The target was the putative Se/S carrier protein-like domain-containing protein of Ligilactobacillus salivarius.

Target sequence, possibly a single domain: MKKQPFTMIVFNSTHAAIEASEILKNNKQVNRIVNTPGKIENGCGLSIYVNDTNIDKITEPIQSFFDDKKVKAIYSGEKEGLSRSYTLVKEI

Starting nanobody, numbered sequentially along the chain: QVQLQESGGGLVQAGGSLRLSCAASGTILDFDNAGWYRQAPGKQREWVAGIDFDGDTYYADFVKGRFTISRDNAKNTVFLQMNSLKPEDTAVYYCNRVLTDDLSGGSPWGKGTQVTVSS

Structure prediction before any mutation:
Amino acid sequence: MKKQPFTMIVFNSTHAAIEASEILKNNKQVNRIVNTPGKIENGCGLSIYVNDTNIDKITEPIQSFFDDKKVKAIYSGEKEGLSRSYTLVKEI
Amino acid sequence: QVQLQESGGGLVQAGGSLRLSCAASGTILDFDNAGWYRQAPGKQREWVAGIDFDGDTYYADFVKGRFTISRDNAKNTVFLQMNSLKPEDTAVYYCNRVLTDDLSGGSPWGKGTQVTVSS
């Protein structure tokens, strides 16, 4: 099966995730709002899923969200069939 | 918290078809990972099918080829098309916001929708 790497940005609120997603789209970064996987967060939450691994480039347009503590964490992920793995890259 | 409502069940003859719907309510309008599950009387709830972030679909061995999971993001709804139904498919069917039987981070279970297949 093909392994597909990705980046996931976990947010503290629904509003923050929606705002960040629009900013990223306006900066030509394709992204998707997803439910935060249970493996990485107990409870309800939203994250941004990006099919790219260049975290610095992805996060540059939303740096203020990190400064304002609106981002909870960044994970590096890998998909292979039903398997998902997540590695914590940064916790805010 | 997202609330899930299953519908579309009913009584059908063996060989028939049903289409189940899973509607989400709350502030989360899209299913990016979703799964269908079923529970027959006296049995454990079992995973049936899943659909992931990219729209890839996955099926338990026992339903492969007969059921199709799909998603309509505009309606925030996930479907299970069930064809060639058999009496052993009789169960209450549930959906959840998880891809497989690892239910960490899922929503509370809905009431489900009863599927009854007569021979």

Every structure and change in binding described here came from a computational model, not from an experiment.

## Variant 1: Y58S

We began in the binder's CDR2 with Y58S, which the calculation disfavored. The tyrosine had lain against target G81 and L82 and hydrogen-bonded to the G81 backbone. With serine, the model could not place the binder reliably, presumably because so short a side chain could replace neither the ring's surface nor its reach. The starting design remained our reference, the best so far.

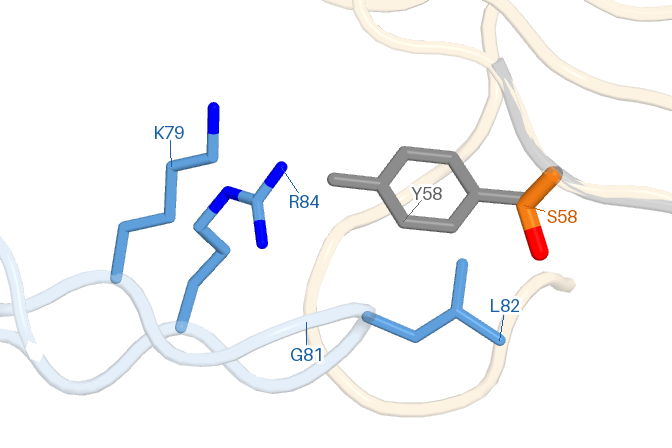
Y58S laid onto the earlier pose near target K79, G81, L82 and R84, with the old side chain gray, the new one orange and target residues blue. Dashes in these pictures mark polar contacts in a single prediction; the text counts only contacts that most of the models share.

## Variant 2: F31Y+N33D+D54E

F31Y+N33D+D54E ranked higher and became the reference. In CDR1, binder F31 and N33 had made no lasting contact. Now the pose shifted, and Y31 rested on target I33, V34 and L46, pairing backbone to backbone with target N35. Binder D33 touched target L82 and formed a salt bridge with target R84.

In CDR2, binder E54 hydrogen-bonded to target N51, giving up the aspartate's links to target Y49 and K79. Other salt bridges were lost too, including binder D52 to target R84. The newly engaged CDR1 plausibly outweighed these losses, but no single edit could take the credit.

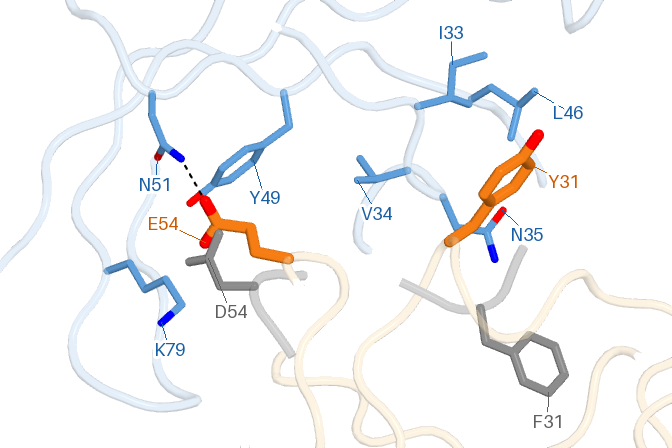
D54E and F31Y, with target I33, V34, N35, L46, Y49, N51 and K79.

## Variant 3: D52E+Y58N+D101E

D52E+Y58N+D101E was strongly disfavored by the calculation. In the reference, binder D52 formed a salt bridge with target K79, binder Y58 hydrogen-bonded to that same lysine while covering target G81 and L82, and binder D101 touched target K39. The variant had no dependable pose. Both acids kept their charge, so extra length or the missing ring may have been responsible.

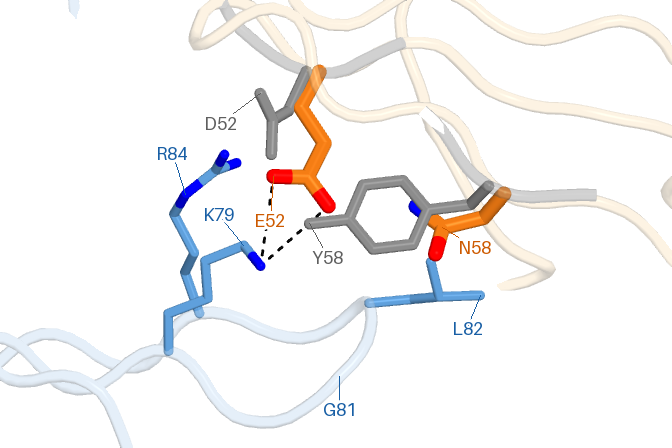
D52E and Y58N, with target K79, G81, L82 and R84.

## Variant 4: Y31F

Y31F ranked about level with the reference, which we kept. Phenylalanine covered the same target residues, I33, V34 and L46, and retained the backbone bond to target N35, against which it also nestled. The hydroxyl therefore seemed dispensable, suggesting that the earlier gain owed more to the other edits.

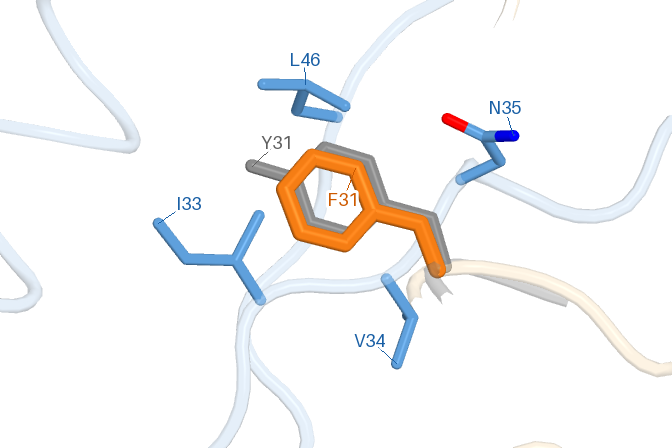
Y31F, with target I33, V34, N35 and L46.

## Variant 5: Y31D

Y31D was predicted to destabilize the complex severely. The ring had sat on the nonpolar patch of target I33, V34 and L46, and with aspartate no convincing arrangement emerged. A small, charged group would cover that patch poorly and pay a price for shedding its water.

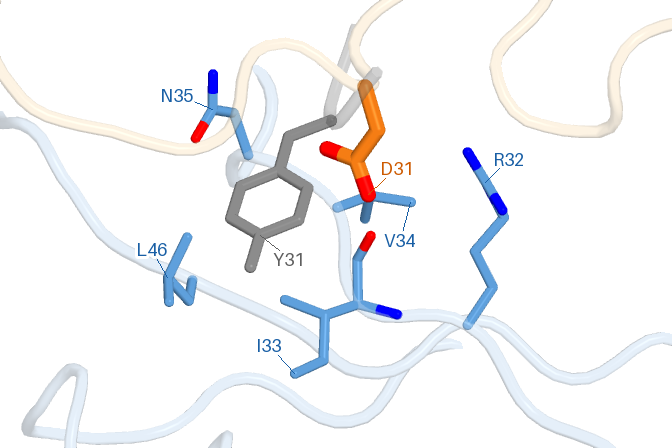
Y31D laid onto the earlier pose, with target R32, I33, V34, N35 and L46.

## Variant 6: T100D+D102G

In CDR3, the calculation favored T100D+D102G, and we carried both edits forward. Binder T100 had only grazed target L82 and S83. D100 settled against target K39, R84 and Y86, hydrogen-bonding to Y86 and joining its backbone to that of R84. Binder D102 had lacked a steady partner, and G102 just brushed target L82 and S83. An acid suited those basic neighbors, and glycine may have let the loop bend into place, though the two were not tested separately.

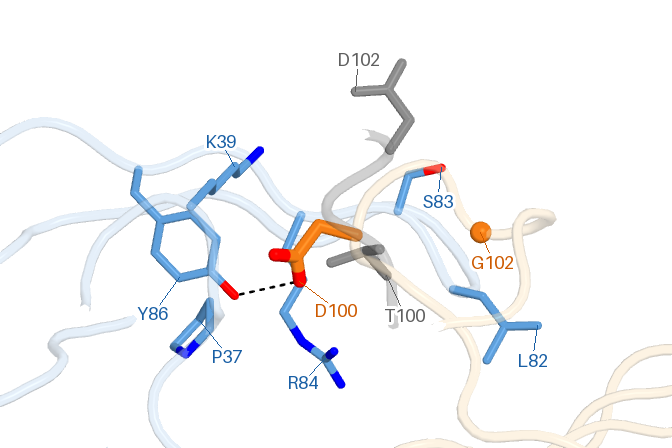
T100D and D102G, with target P37, K39, L82, S83, R84 and Y86.

## Variant 7: Y58H

Y58H ranked lower. Histidine still lay against target G81 and L82, but lost the tyrosine's hydrogen bond to target K79. New contacts between binder E54 and target Y49 apparently did not compensate. A ring alone seemed insufficient here without tyrosine's size and reach.

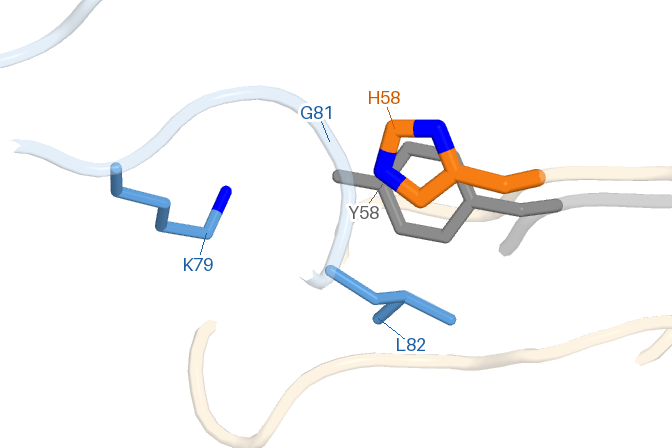
Y58H, with target K79, G81 and L82.

## Variant 8: D33F

D33F fell far down the ranking. The binder's aspartate had touched target L82 and paired with target R84, whereas phenylalanine left the docking uncertain. Although a ring might suit a leucine neighbor, it removed the charge facing the arginine and may have crowded the site.

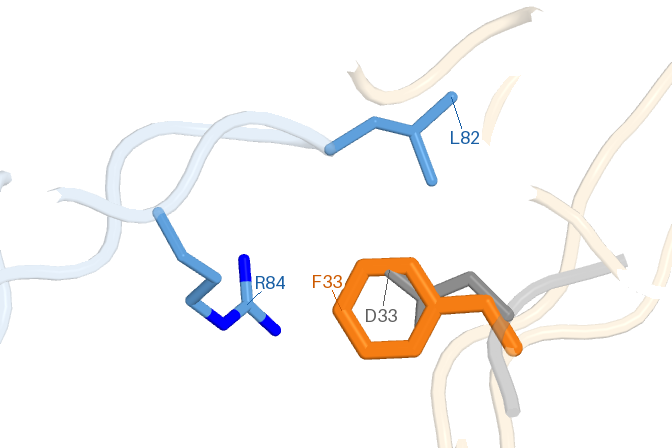
D33F, with target L82 and R84.

## Variant 9: Y31S+D100F

The calculation heavily disfavored Y31S+D100F. Binder Y31 had covered the patch around target V34, and binder D100 had tied CDR3 to target R84 and Y86. With a ring removed from the first site and a polar group from the second, the model found no trustworthy pose. Either change could have been responsible.

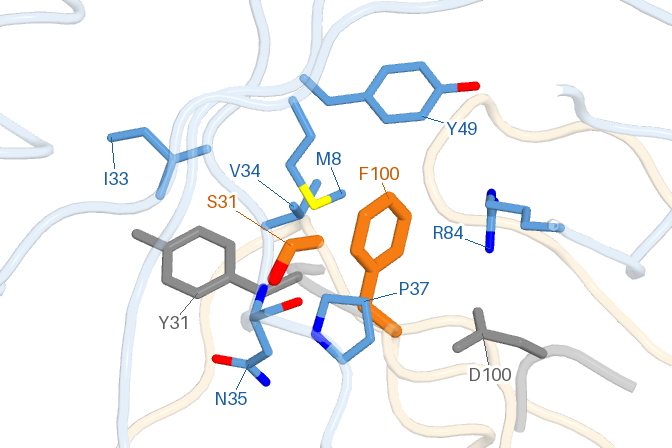
D100F and Y31S laid onto the earlier pose, with target M8, I33, V34, N35, P37, Y49 and R84.

## Variant 10: A34I

A34I, in the binder's CDR1, was predicted to stabilize the complex and entered the reference. Neither alanine nor isoleucine made steady contact with the target, but binder V98 now reached target L82. The larger side chain may have acted indirectly, by supporting the neighboring loop.

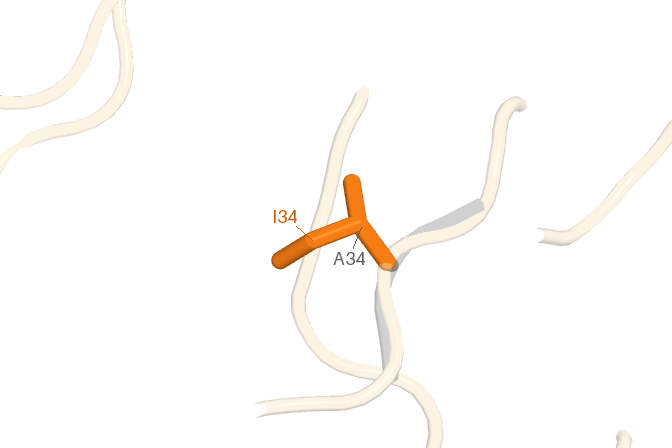
A34I, with no target residue close enough to draw.

## Variant 11: I28K

I28K, also in CDR1, ranked higher and was retained. Again, neither the old nor the new residue had a persistent partner on the target. Nearby, binder T27 gained a hydrogen bond to target N35, and binder Y31 pressed against that asparagine. Perhaps lysine, being comfortable in water, let the loop sit differently, but its own contacts offered no explanation.

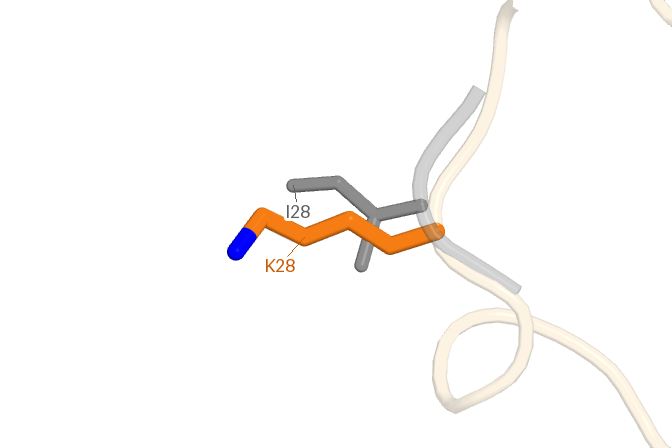
I28K, with no target residue near enough to show.

## Variant 12: F53Y

The calculation disfavored F53Y in CDR2. Both rings sat among target R32, V34, Y49 and R84, and both residues hydrogen-bonded to target R32 through their backbone. The contacts thus did not explain the drop, although the added hydroxyl may have been partly buried without a partner.

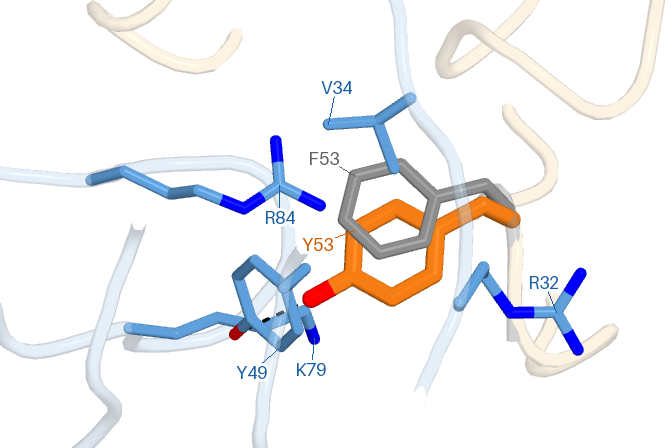
F53Y, with target R32, V34, Y49, K79 and R84.

## Variant 13: Y31I+G50R+G102D

Y31I+G50R+G102D ranked far below the reference. Binder I31 kept the backbone pairing with target N35 but no longer reached target I33 or L46. Where binder G50 had skimmed target L82, arginine bonded to that residue's backbone, yet brought a positive charge close to target R84. Binder D102 lost the glycine's light contacts. Reduced nonpolar coverage and charge repulsion could both have contributed.

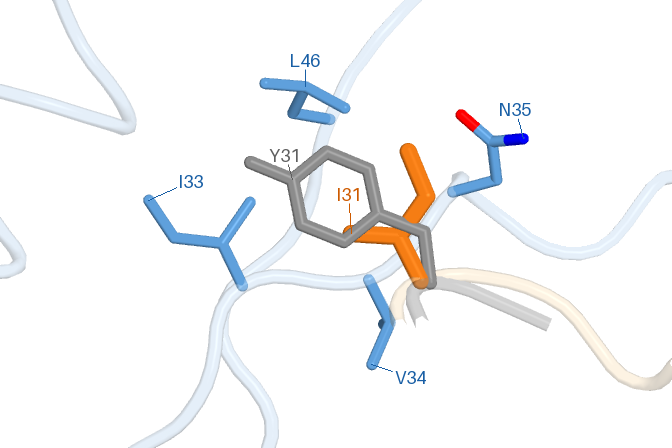
Y31I, with target I33, V34, N35 and L46.

## Variant 14: Y31W+E54T+Y58G

Y31W+E54T+Y58G was predicted to destabilize the complex greatly. Binder W31 preserved most of the tyrosine's contacts, while binder T54 traded the hydrogen bond to target N51 for contact with target Y49 and K79. Binder G58 lost the bond to target K79 and scarcely met target L82, which also lost its contacts with binder D33 and W47. Uncovering that leucine was a plausible cause, so we could not judge tryptophan itself.

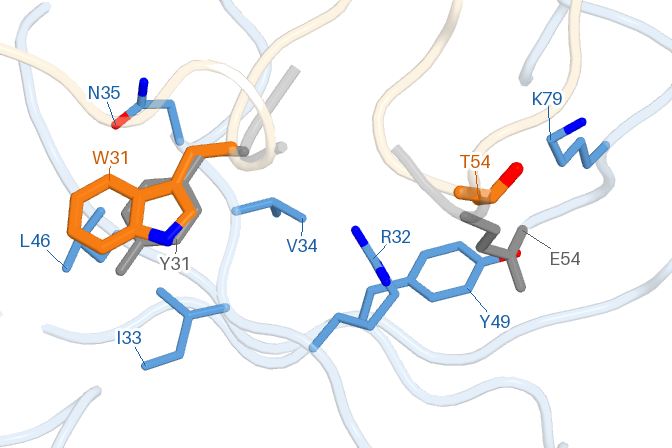
Y31W and E54T, with target R32, I33, V34, N35, L46, Y49 and K79.

## Variant 15: V98F

V98F, in CDR3, ranked lower. Phenylalanine touched target L82 just as valine had, but the surroundings changed. Binder D100 gained a salt bridge to target K39 while losing its backbone bond to target S83, and binder D52 fitted less closely against target K79. The extra bulk may have nudged the loops out of position.

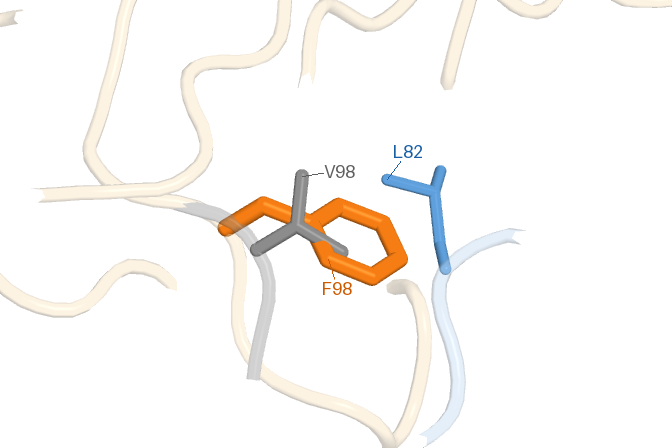
V98F, with target L82.

## Variant 16: D33N

D33N was disfavored by the calculation. The binder's asparagine still touched target L82 and even hydrogen-bonded to its backbone, but the salt bridge with target R84 disappeared. Binder E54 gained a salt bridge to target K79, while binder D100 lost its bond to target S83. Since the amide nearly matched the acid in shape, the result suggested that charge mattered here.

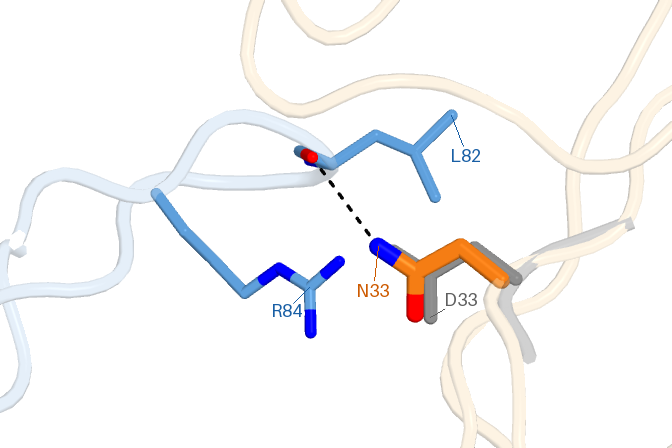
D33N, with target L82 and R84.

## Variant 17: F53H+Y58F+V98T

F53H+Y58F+V98T was predicted to destabilize the complex. Binder H53 stayed against target V34 and Y49, but met target R32 and R84 through hydrogen bonds in place of the phenylalanine's packing. Binder F58 kept target G81 and L82 and reached target M1, yet lacked the hydroxyl for target K79. Binder T98 lost valine's contact with target L82. The added polar bonds apparently did not repay these losses, which could not be weighed individually.

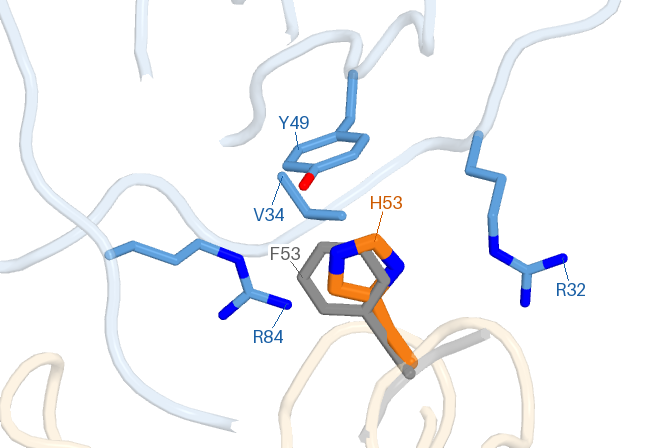
F53H, with target R32, V34, Y49 and R84.

## The design and its target

The best design was variant 11, carrying I28K+F31Y+N33D+A34I+D54E+T100D+D102G. It ranked far above the start, with a confidently modelled interface.

Its sequence: QVQLQESGGGLVQAGGSLRLSCAASGTKLDYDDIGWYRQAPGKQREWVAGIDFEGDTYYADFVKGRFTISRDNAKNTVFLQMNSLKPEDTAVYYCNRVLDDGLSGGSPWGKGTQVTVSS

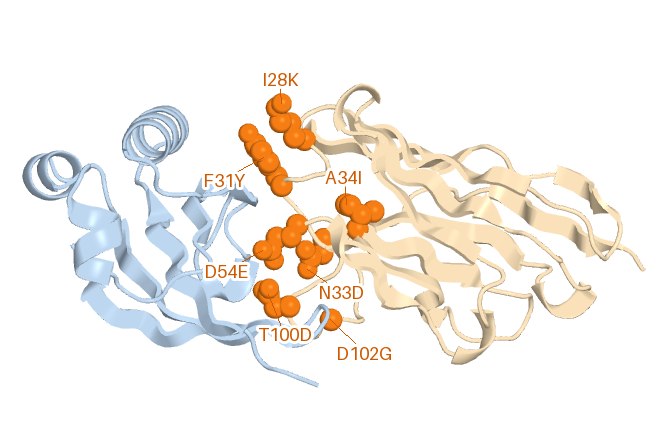
The whole final complex, with the target pale blue, the binder pale orange and side chains that differ from the start as orange spheres.

So what did this target want? The predictions favored rings on its nonpolar surfaces: tyrosine or phenylalanine at binder position 31 over target I33, V34 and L46, and phenylalanine at binder position 53 beside target V34 and Y49. At binder position 58 they favored tyrosine, which both covered target L82 and reached target K79. Valine at binder position 98 suited the same leucine.

Around those rings, the preferred designs placed acids near the target's basic residues: binder D33 by target R84, binder D52 by target K79, and binder D100 by target K39 and Y86. Backbone bonds from binder positions 31, 53 and 100 secured the loops, and binder I34 and K28 appeared to help indirectly.

The predictions argued against losing the ring at binder position 31 or 58, removing the charge at 33, adding a hydroxyl at 53 or adding bulk at 98. Less certainly, because it was tried only alongside other edits, they also argued against placing a positive charge beside target R84.